Editing a minibinder against a thioredoxin domain

The target's only tryptophan sits on a loop at the binding site, which also takes in part of a CPHC motif and a glycine-rich loop. The target is a thioredoxin domain-containing protein from Bacteria candidate phyla, and the binder is a helical, 87-residue minibinder ending in a loop-like tail.

Target sequence: MLLFFYGEECPHCHRMMPLLDRLEAEHSVKFQRLETWHNAENARKLKEYDPGGEKCGGVPFFFNINTQAFVCGEVAYEDLLPLIGDAEEADA

Starting binder: GREYESAYDYYRDRLRRRLSAIEEQVRRKGDRELLRSFRRLRRDLEREFSLVEGRDERVVRSRYRSLMERLGRFMEENLGQELVPFD

Backbone model:
Amino acid sequence: MLLFFYGEECPHCHRMMPLLDRLEAEHSVKFQRLETWHNAENARKLKEYDPGGEKCGGVPFFFNINTQAFVCGEVAYEDLLPLIGDAEEADA
Amino acid sequence: GREYESAYDYYRDRLRRRLSAIEEQVRRKGDRELLRSFRRLRRDLEREFSLVEGRDERVVRSRYRSLMERLGRFMEENLGQELVPFD
């Protein structure tokens, strides 16, 4: 549903993890976190969801499968909010 | 599905698609100076790629990868991203 593609050695990716932790806690959502620099299956998934690099072409890459919303790179917390704007059904 | 007459046309299309995606990311940031800087880089990269028109695939692909490294440095320095090679 919500995906976060990253690289283990990627500094920008690691700086985003506390913000992602906060987003998950404050909005009761969960991201599948997919390491792509050492996991070939996750690297194939990245290419599946960002074919040809036409969305981001890099990591960190945040993606909502249901809405197709995405965010590229190291961003501020408020820039992540559009990823979950349509997740009102998750509040059960 | 696109068909390409040459390795050059194939990698030129891939380069253009990658550059257009990054240009849109830069545009969305709203930093006019950064956008102008990226458009300068884009022109340079496209010009430098045109120098291998008519060369065999190995030469063309090598130039493409070199230019992708320069794009990757821009992305790292300005967009907080590490480039993922899709080729």

All structures here are predicted, and each edit's effect is computed from them, not measured.

At the start, binder helix 1 lies against target G53, E54, C56, G57 and C72. In the tail, binder G80, E82 and V84 form backbone hydrogen bonds with target E74, V59 and G57, respectively. Every edit is to the binder, and each step is built on and compared with the running best.

1. I22Q/Q81L/V84F ranks higher than the start. In the tail, Q81 rests only on target G73, whereas leucine also reaches target C56, G58, V59 and C72, apparently filling a nonpolar patch. F84 keeps the valine's contacts and adds packing against target G57. On helix 1, Q22 hydrogen-bonds to the target C56 backbone in place of binder Q25, while binder L79 gains a backbone bond to target E74. The credit cannot be divided, and all three edits carry forward.

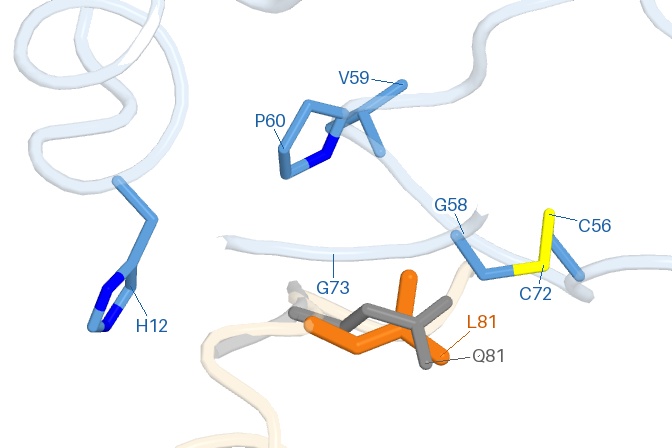
Q81L among target C56, G58, V59, C72 and G73, with the old side chain gray, the new one orange and target residues blue. These views use one predicted model apiece and draw its polar contacts as dashes; the text counts only contacts that most of the models share.

2. R18A/Q25N/E76Q/L79H comes out far behind in the prediction. On helix 1, A18 cannot replace the arginine's hydrogen bond to the target G57 backbone, and position 25 shifts its bond from target K55 to C56. On helix 3, Q76 loses a bond to target H12, and H79 the backbone pairing with target E74. These losses probably add up.

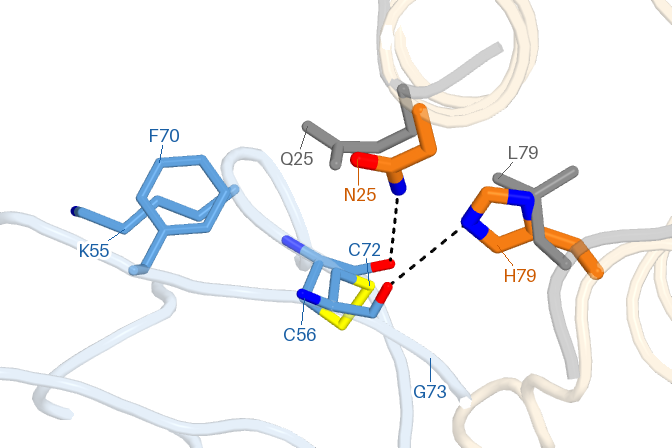
Q25N and L79H with target K55, C56, F70, C72 and G73.

3. With R17H/Q25M/E82A/L83A, the modelled interaction gets much weaker. H17 gives up the salt bridge to target E54, and M25 trades a hydrogen bond to target K55 for contact with target C56. A82 keeps its backbone bond but seems too short to reach target C10 and H12. Position 83 makes little contact either way.

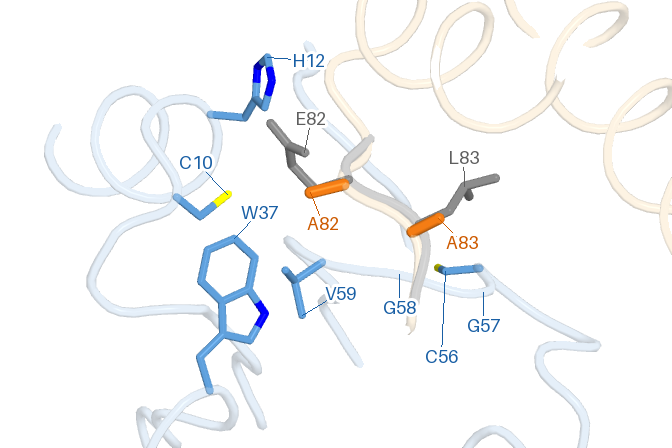
E82A and L83A with target C10, H12, W37 and C56 through V59.

4. A21L/R28Q/E76K/L81K ranks far lower, with no reliable placement of the binder. Putting a charge where L81 meets target V59 and C72 is a plausible cause, but there are no new contacts to check that against.

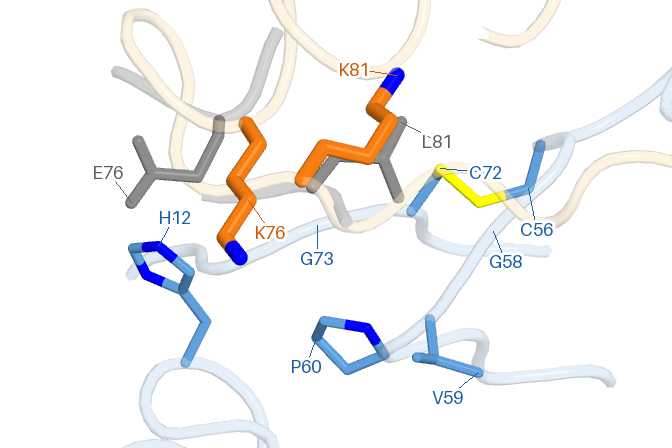
L81K and E76K with target H12, C56, V59 and C72.

5. R2P/A21V/E82H/P85F is expected to help, and becomes the running best. V21 sits against target E54 as alanine does, and H82 keeps the glutamate's partners, target C10, H12, W37 and V59. Loop positions 2 and 85 make no lasting contact before or after. A ring may suit the aromatic neighbors of position 82, but the contacts do not explain the gain, especially as binder R17 loses its salt bridge and binder E76 its bond to target H12.

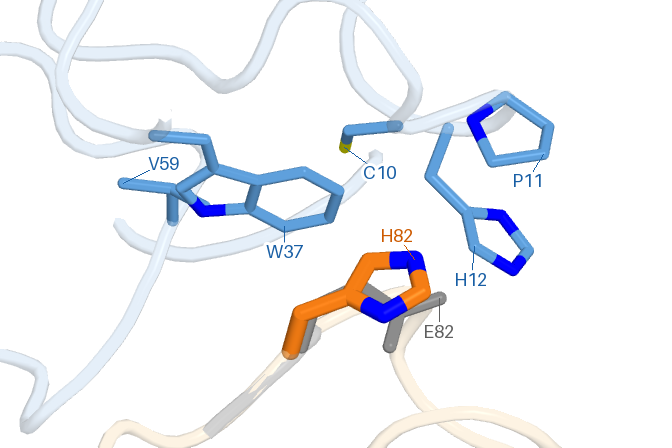
E82H beside target C10, P11, H12, W37 and V59.

6. E76Q/L79E/F84L is expected to hurt badly. Q76 gains a backbone hydrogen bond to target H12, and E79 stays paired with target E74, though it brings a like charge close. L84 loses the phenylalanine's packing against target L46, G53 and G57, suggesting that the broad ring covers this surface better. Binder H82 also slips off target C10 and H12.

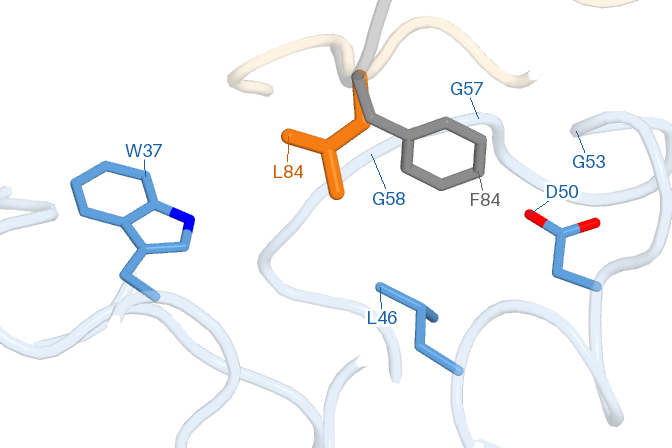
F84L with target W37, L46, D50, G53, G57 and G58.

7. Q22H/L79P/L81K/D87E falls far behind in the prediction, and no trustworthy complex emerges. Lysine again replaces the well-packed L81, while proline could distort helix 3 where it pairs with target E74. The glutamine that bonds to target C56 is also gone, so the blame is uncertain.

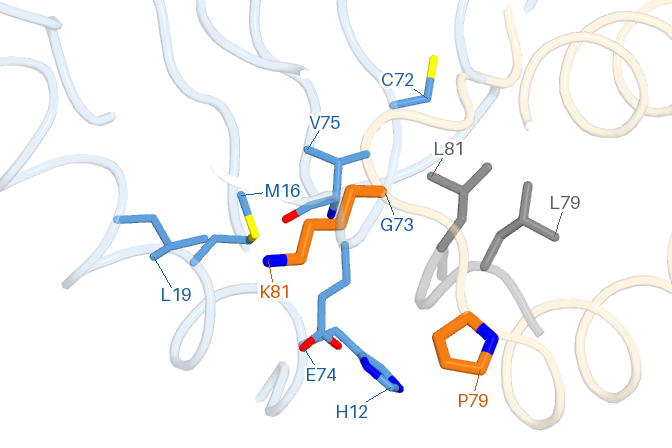
L81K and L79P, laid onto the earlier design's pose, near target H12, C72, G73 and E74.

8. Q22T/L79A/D87N ranks much lower. T22 loses the hydrogen bond to the target C56 backbone, probably for lack of reach, and A79 no longer pairs with target E74. Binder R18 moves from target G57 to G52 and G53. Position 87 stays out of contact.

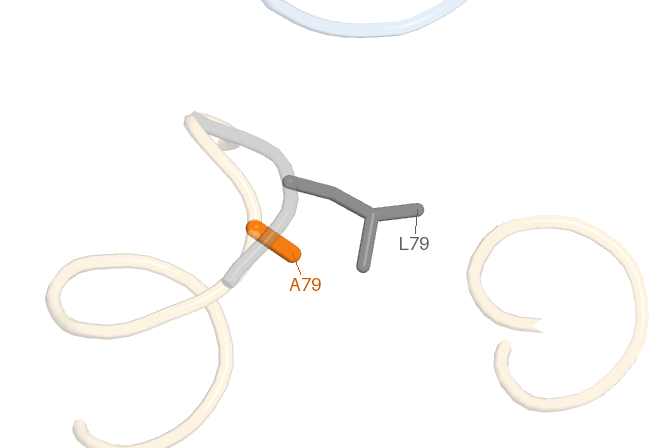
L79A, with no target residue near enough to draw.

9. R18M/L79F greatly weakens the modelled interaction. Methionine leans on target G53, but its side chain has no donor to replace the arginine's bond to target G57. F79 only grazes the target and loses the pairing with target E74, a hint that even a backbone bond can depend on the side chain.

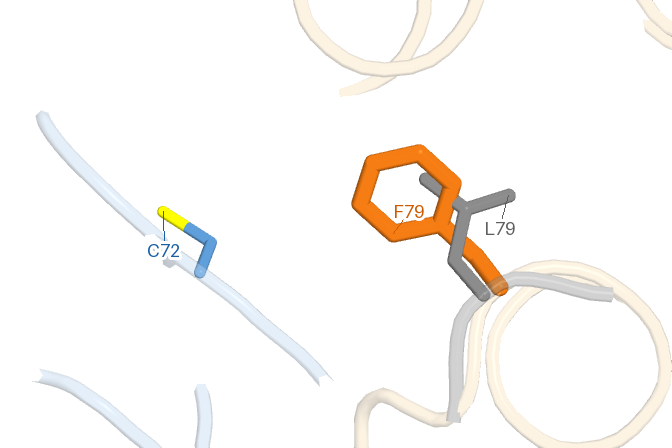
L79F beside target C72.

10. V21A/L81Q/H82E/F84V, which restores four starting residues, comes out far behind in the prediction. Q81 hydrogen-bonds to target C56 but leaves target G58, V59 and G73. E82 loses target C10, V84 covers less of the glycine-rich loop, and A21 still meets target E54. The binder R17 salt bridge returns, yet the added polar contacts apparently cannot repay the lost packing.

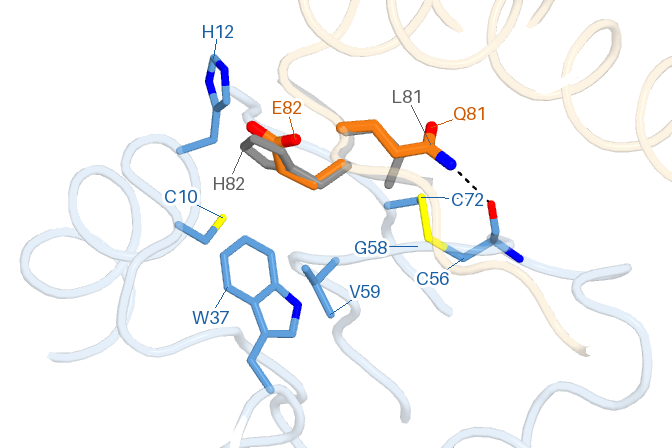
H82E and L81Q with target C10, H12, W37, C56, V59 and C72.

11. V21Y/Q22K/E76V/F86L ranks far below the running best. Y21 adds a hydrogen bond to target E54, K22 keeps the one to target C56, and V76 gains a backbone bond to target H12. L86 loses only a faint touch on target K47. The cost may lie elsewhere: binder R18, Q25 and F84 lose contacts with target G57, C72 and G53, respectively.

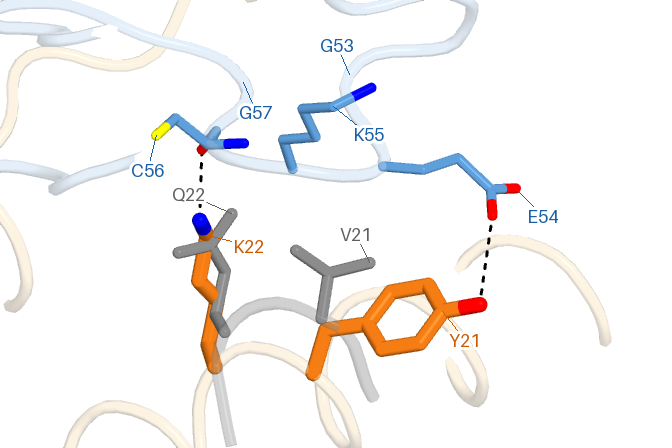
V21Y and Q22K along target G53 through G57.

12. V21M/G80Y is expected to hurt considerably. Both side chains gain contacts, M21 with target G53 and Y80 with target H12 and E74. However, binder L79 loses its pairing with target E74 and binder H82 leaves target H12, so a bulky residue at the start of the tail may displace its neighbors.

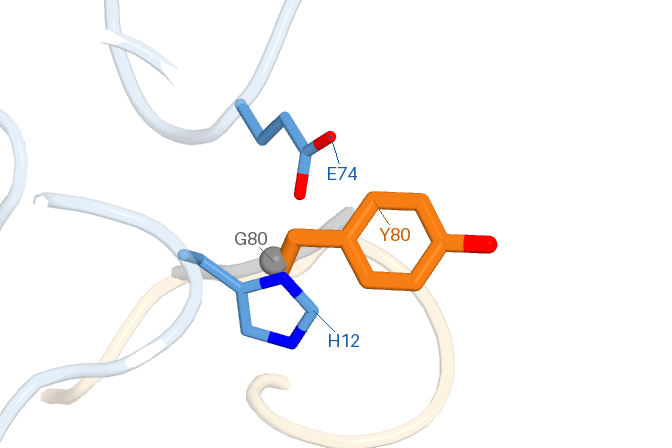
G80Y with target H12 and E74.

13. With Q25L/L83I, the modelled interaction gets stronger, and both edits carry forward. L25 lies against target C72 as glutamine does, but a nonpolar side chain is likely a better match for cysteine. I83 turns a glancing contact into packing against target G57, and its branching may favor an extended tail. Either edit could be responsible.

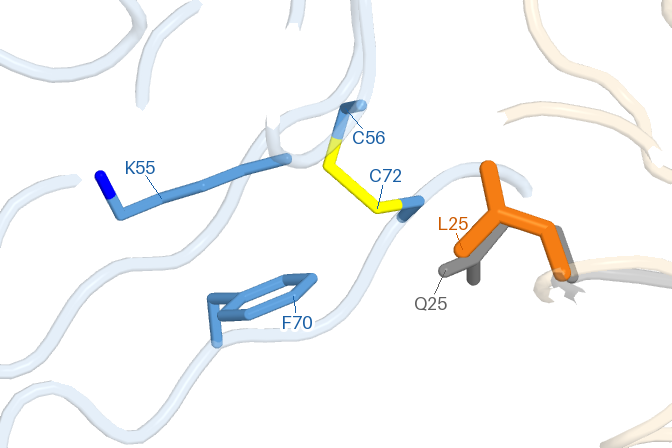
Q25L with target K55, C56, F70 and C72.

14. Q22E/F84L ranks lower. Glutamate lacks the glutamine's amide donor, and the bond to the target C56 backbone disappears. As in step 6, L84 loses packing against target L46, G53 and G57 while binder H82 leaves target C10 and H12. The repeat supports a role for the ring, although neither step isolates it.

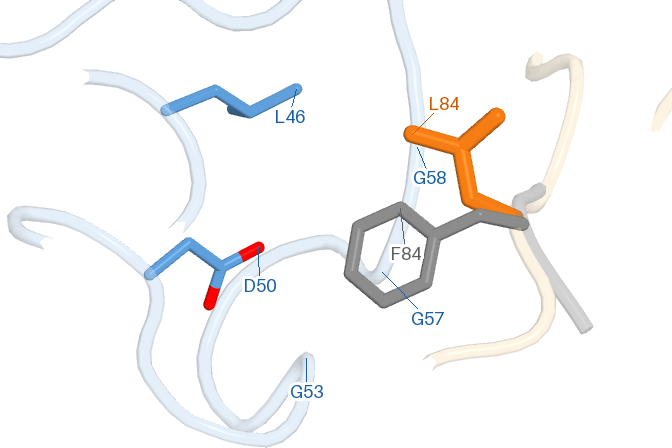
F84L with target L46, D50, G53, G57 and G58.

15. R28L/G80E/I83L/F84A ends up far behind, without a dependable predicted complex. Alanine removes the ring that covers target L46 and the glycines, and E80 puts an acid near target E74, but both explanations are conjecture.

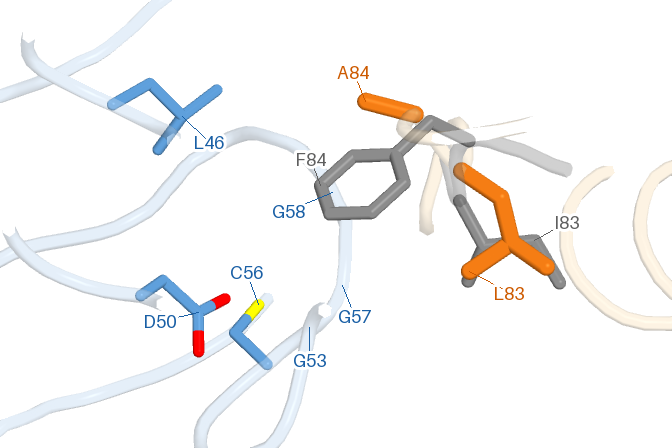
F84A and I83L with target L46, G53, C56, G57 and G58.

16. Q22R/K29Y makes the modelled interaction much weaker. R22 bonds to the backbone of target G53 as well as C56, and on helix 1, Y29 settles against target V75 and D79 where lysine makes little contact. Meanwhile binder R18 switches from target G57 to G52, and binder F84 loses target G53. The longer arginine may crowd that loop.

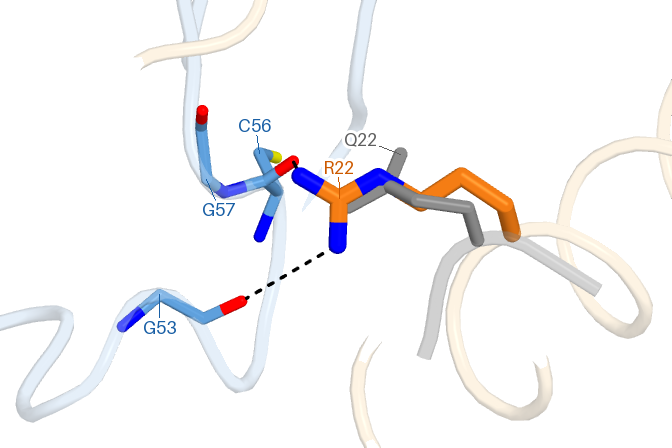
Q22R with target G53, C56 and G57.

17. V21L/L81F ranks far lower, and the binder's position becomes uncertain. The patch around target V59 and C72 may be too tight for phenylalanine. However, L21 also appears in step 4, which is likewise unresolved, so it cannot be cleared.

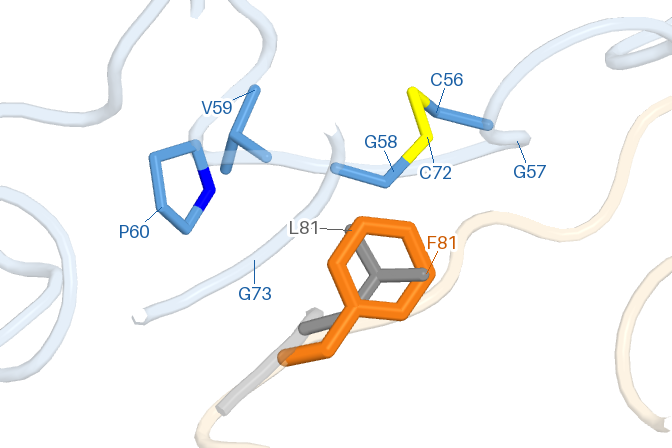
L81F among target C56, G58, V59, P60, C72 and G73.

18. K29F/D87N is expected to hurt a great deal. F29 gains packing against target V71 and C72, while N87 loses light contact with target K47 and G52. Binder R18 and I83 lose their hold on target G57, and binder L81 on target C56, so the new contact seems to come at the expense of central ones.

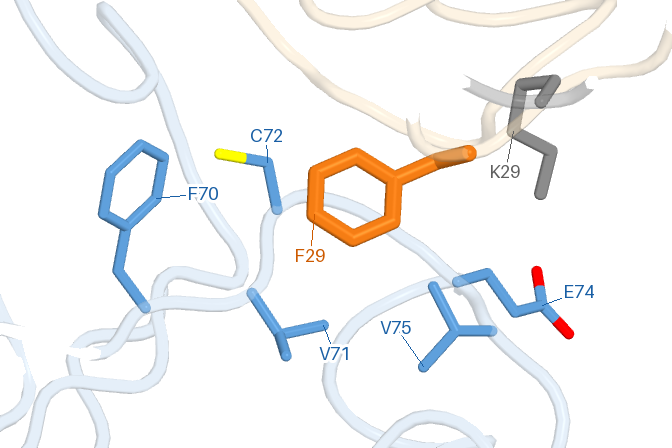
K29F with target F70, V71, C72, E74 and V75.

The best design overall comes from step 13 and carries R2P/A21V/I22Q/Q25L/Q81L/E82H/L83I/V84F/P85F. It ranks far higher than the start, and its interface is predicted with confidence.

Final binder: GPEYESAYDYYRDRLRRRLSVQEELVRRKGDRELLRSFRRLRRDLEREFSLVEGRDERVVRSRYRSLMERLGRFMEENLGLHIFFFD

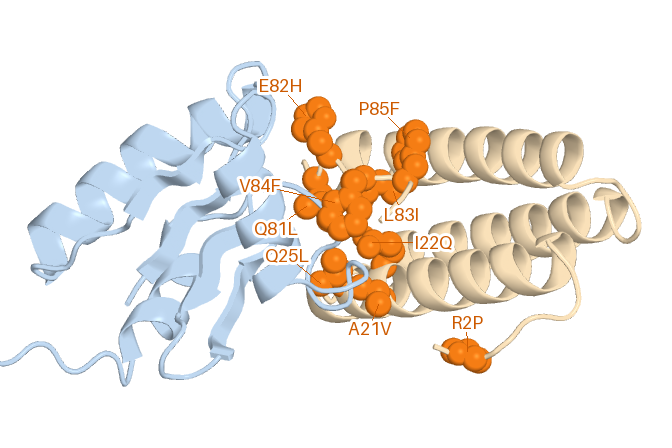
The final complex, with the target pale blue, the binder pale orange and side chains that differ from the start as orange spheres.

For this target, the predictions favor a binder tail held by backbone hydrogen bonds: L79 and G80 to target E74, H82 to target V59, and F84 to target G57. Along it, they favor leucine at 79, glycine at 80, a medium aliphatic side chain at 81, a residue at 82 that reaches target C10, H12 and W37, isoleucine at 83 and an aromatic ring at 84. On helix 1, they favor the donors R18 and Q22 for the backbone of target G57 and C56, with modest nonpolar residues at 21 and 25.

The predictions disfavor designs with a polar or aromatic residue at 81, a smaller one at 84, or a replacement at 18, 79 or 80. Bulky additions at 21, 22 or 29 also accompany lower rankings, even when they add contacts. Since the edits always come in groups, each single-position preference remains an inference.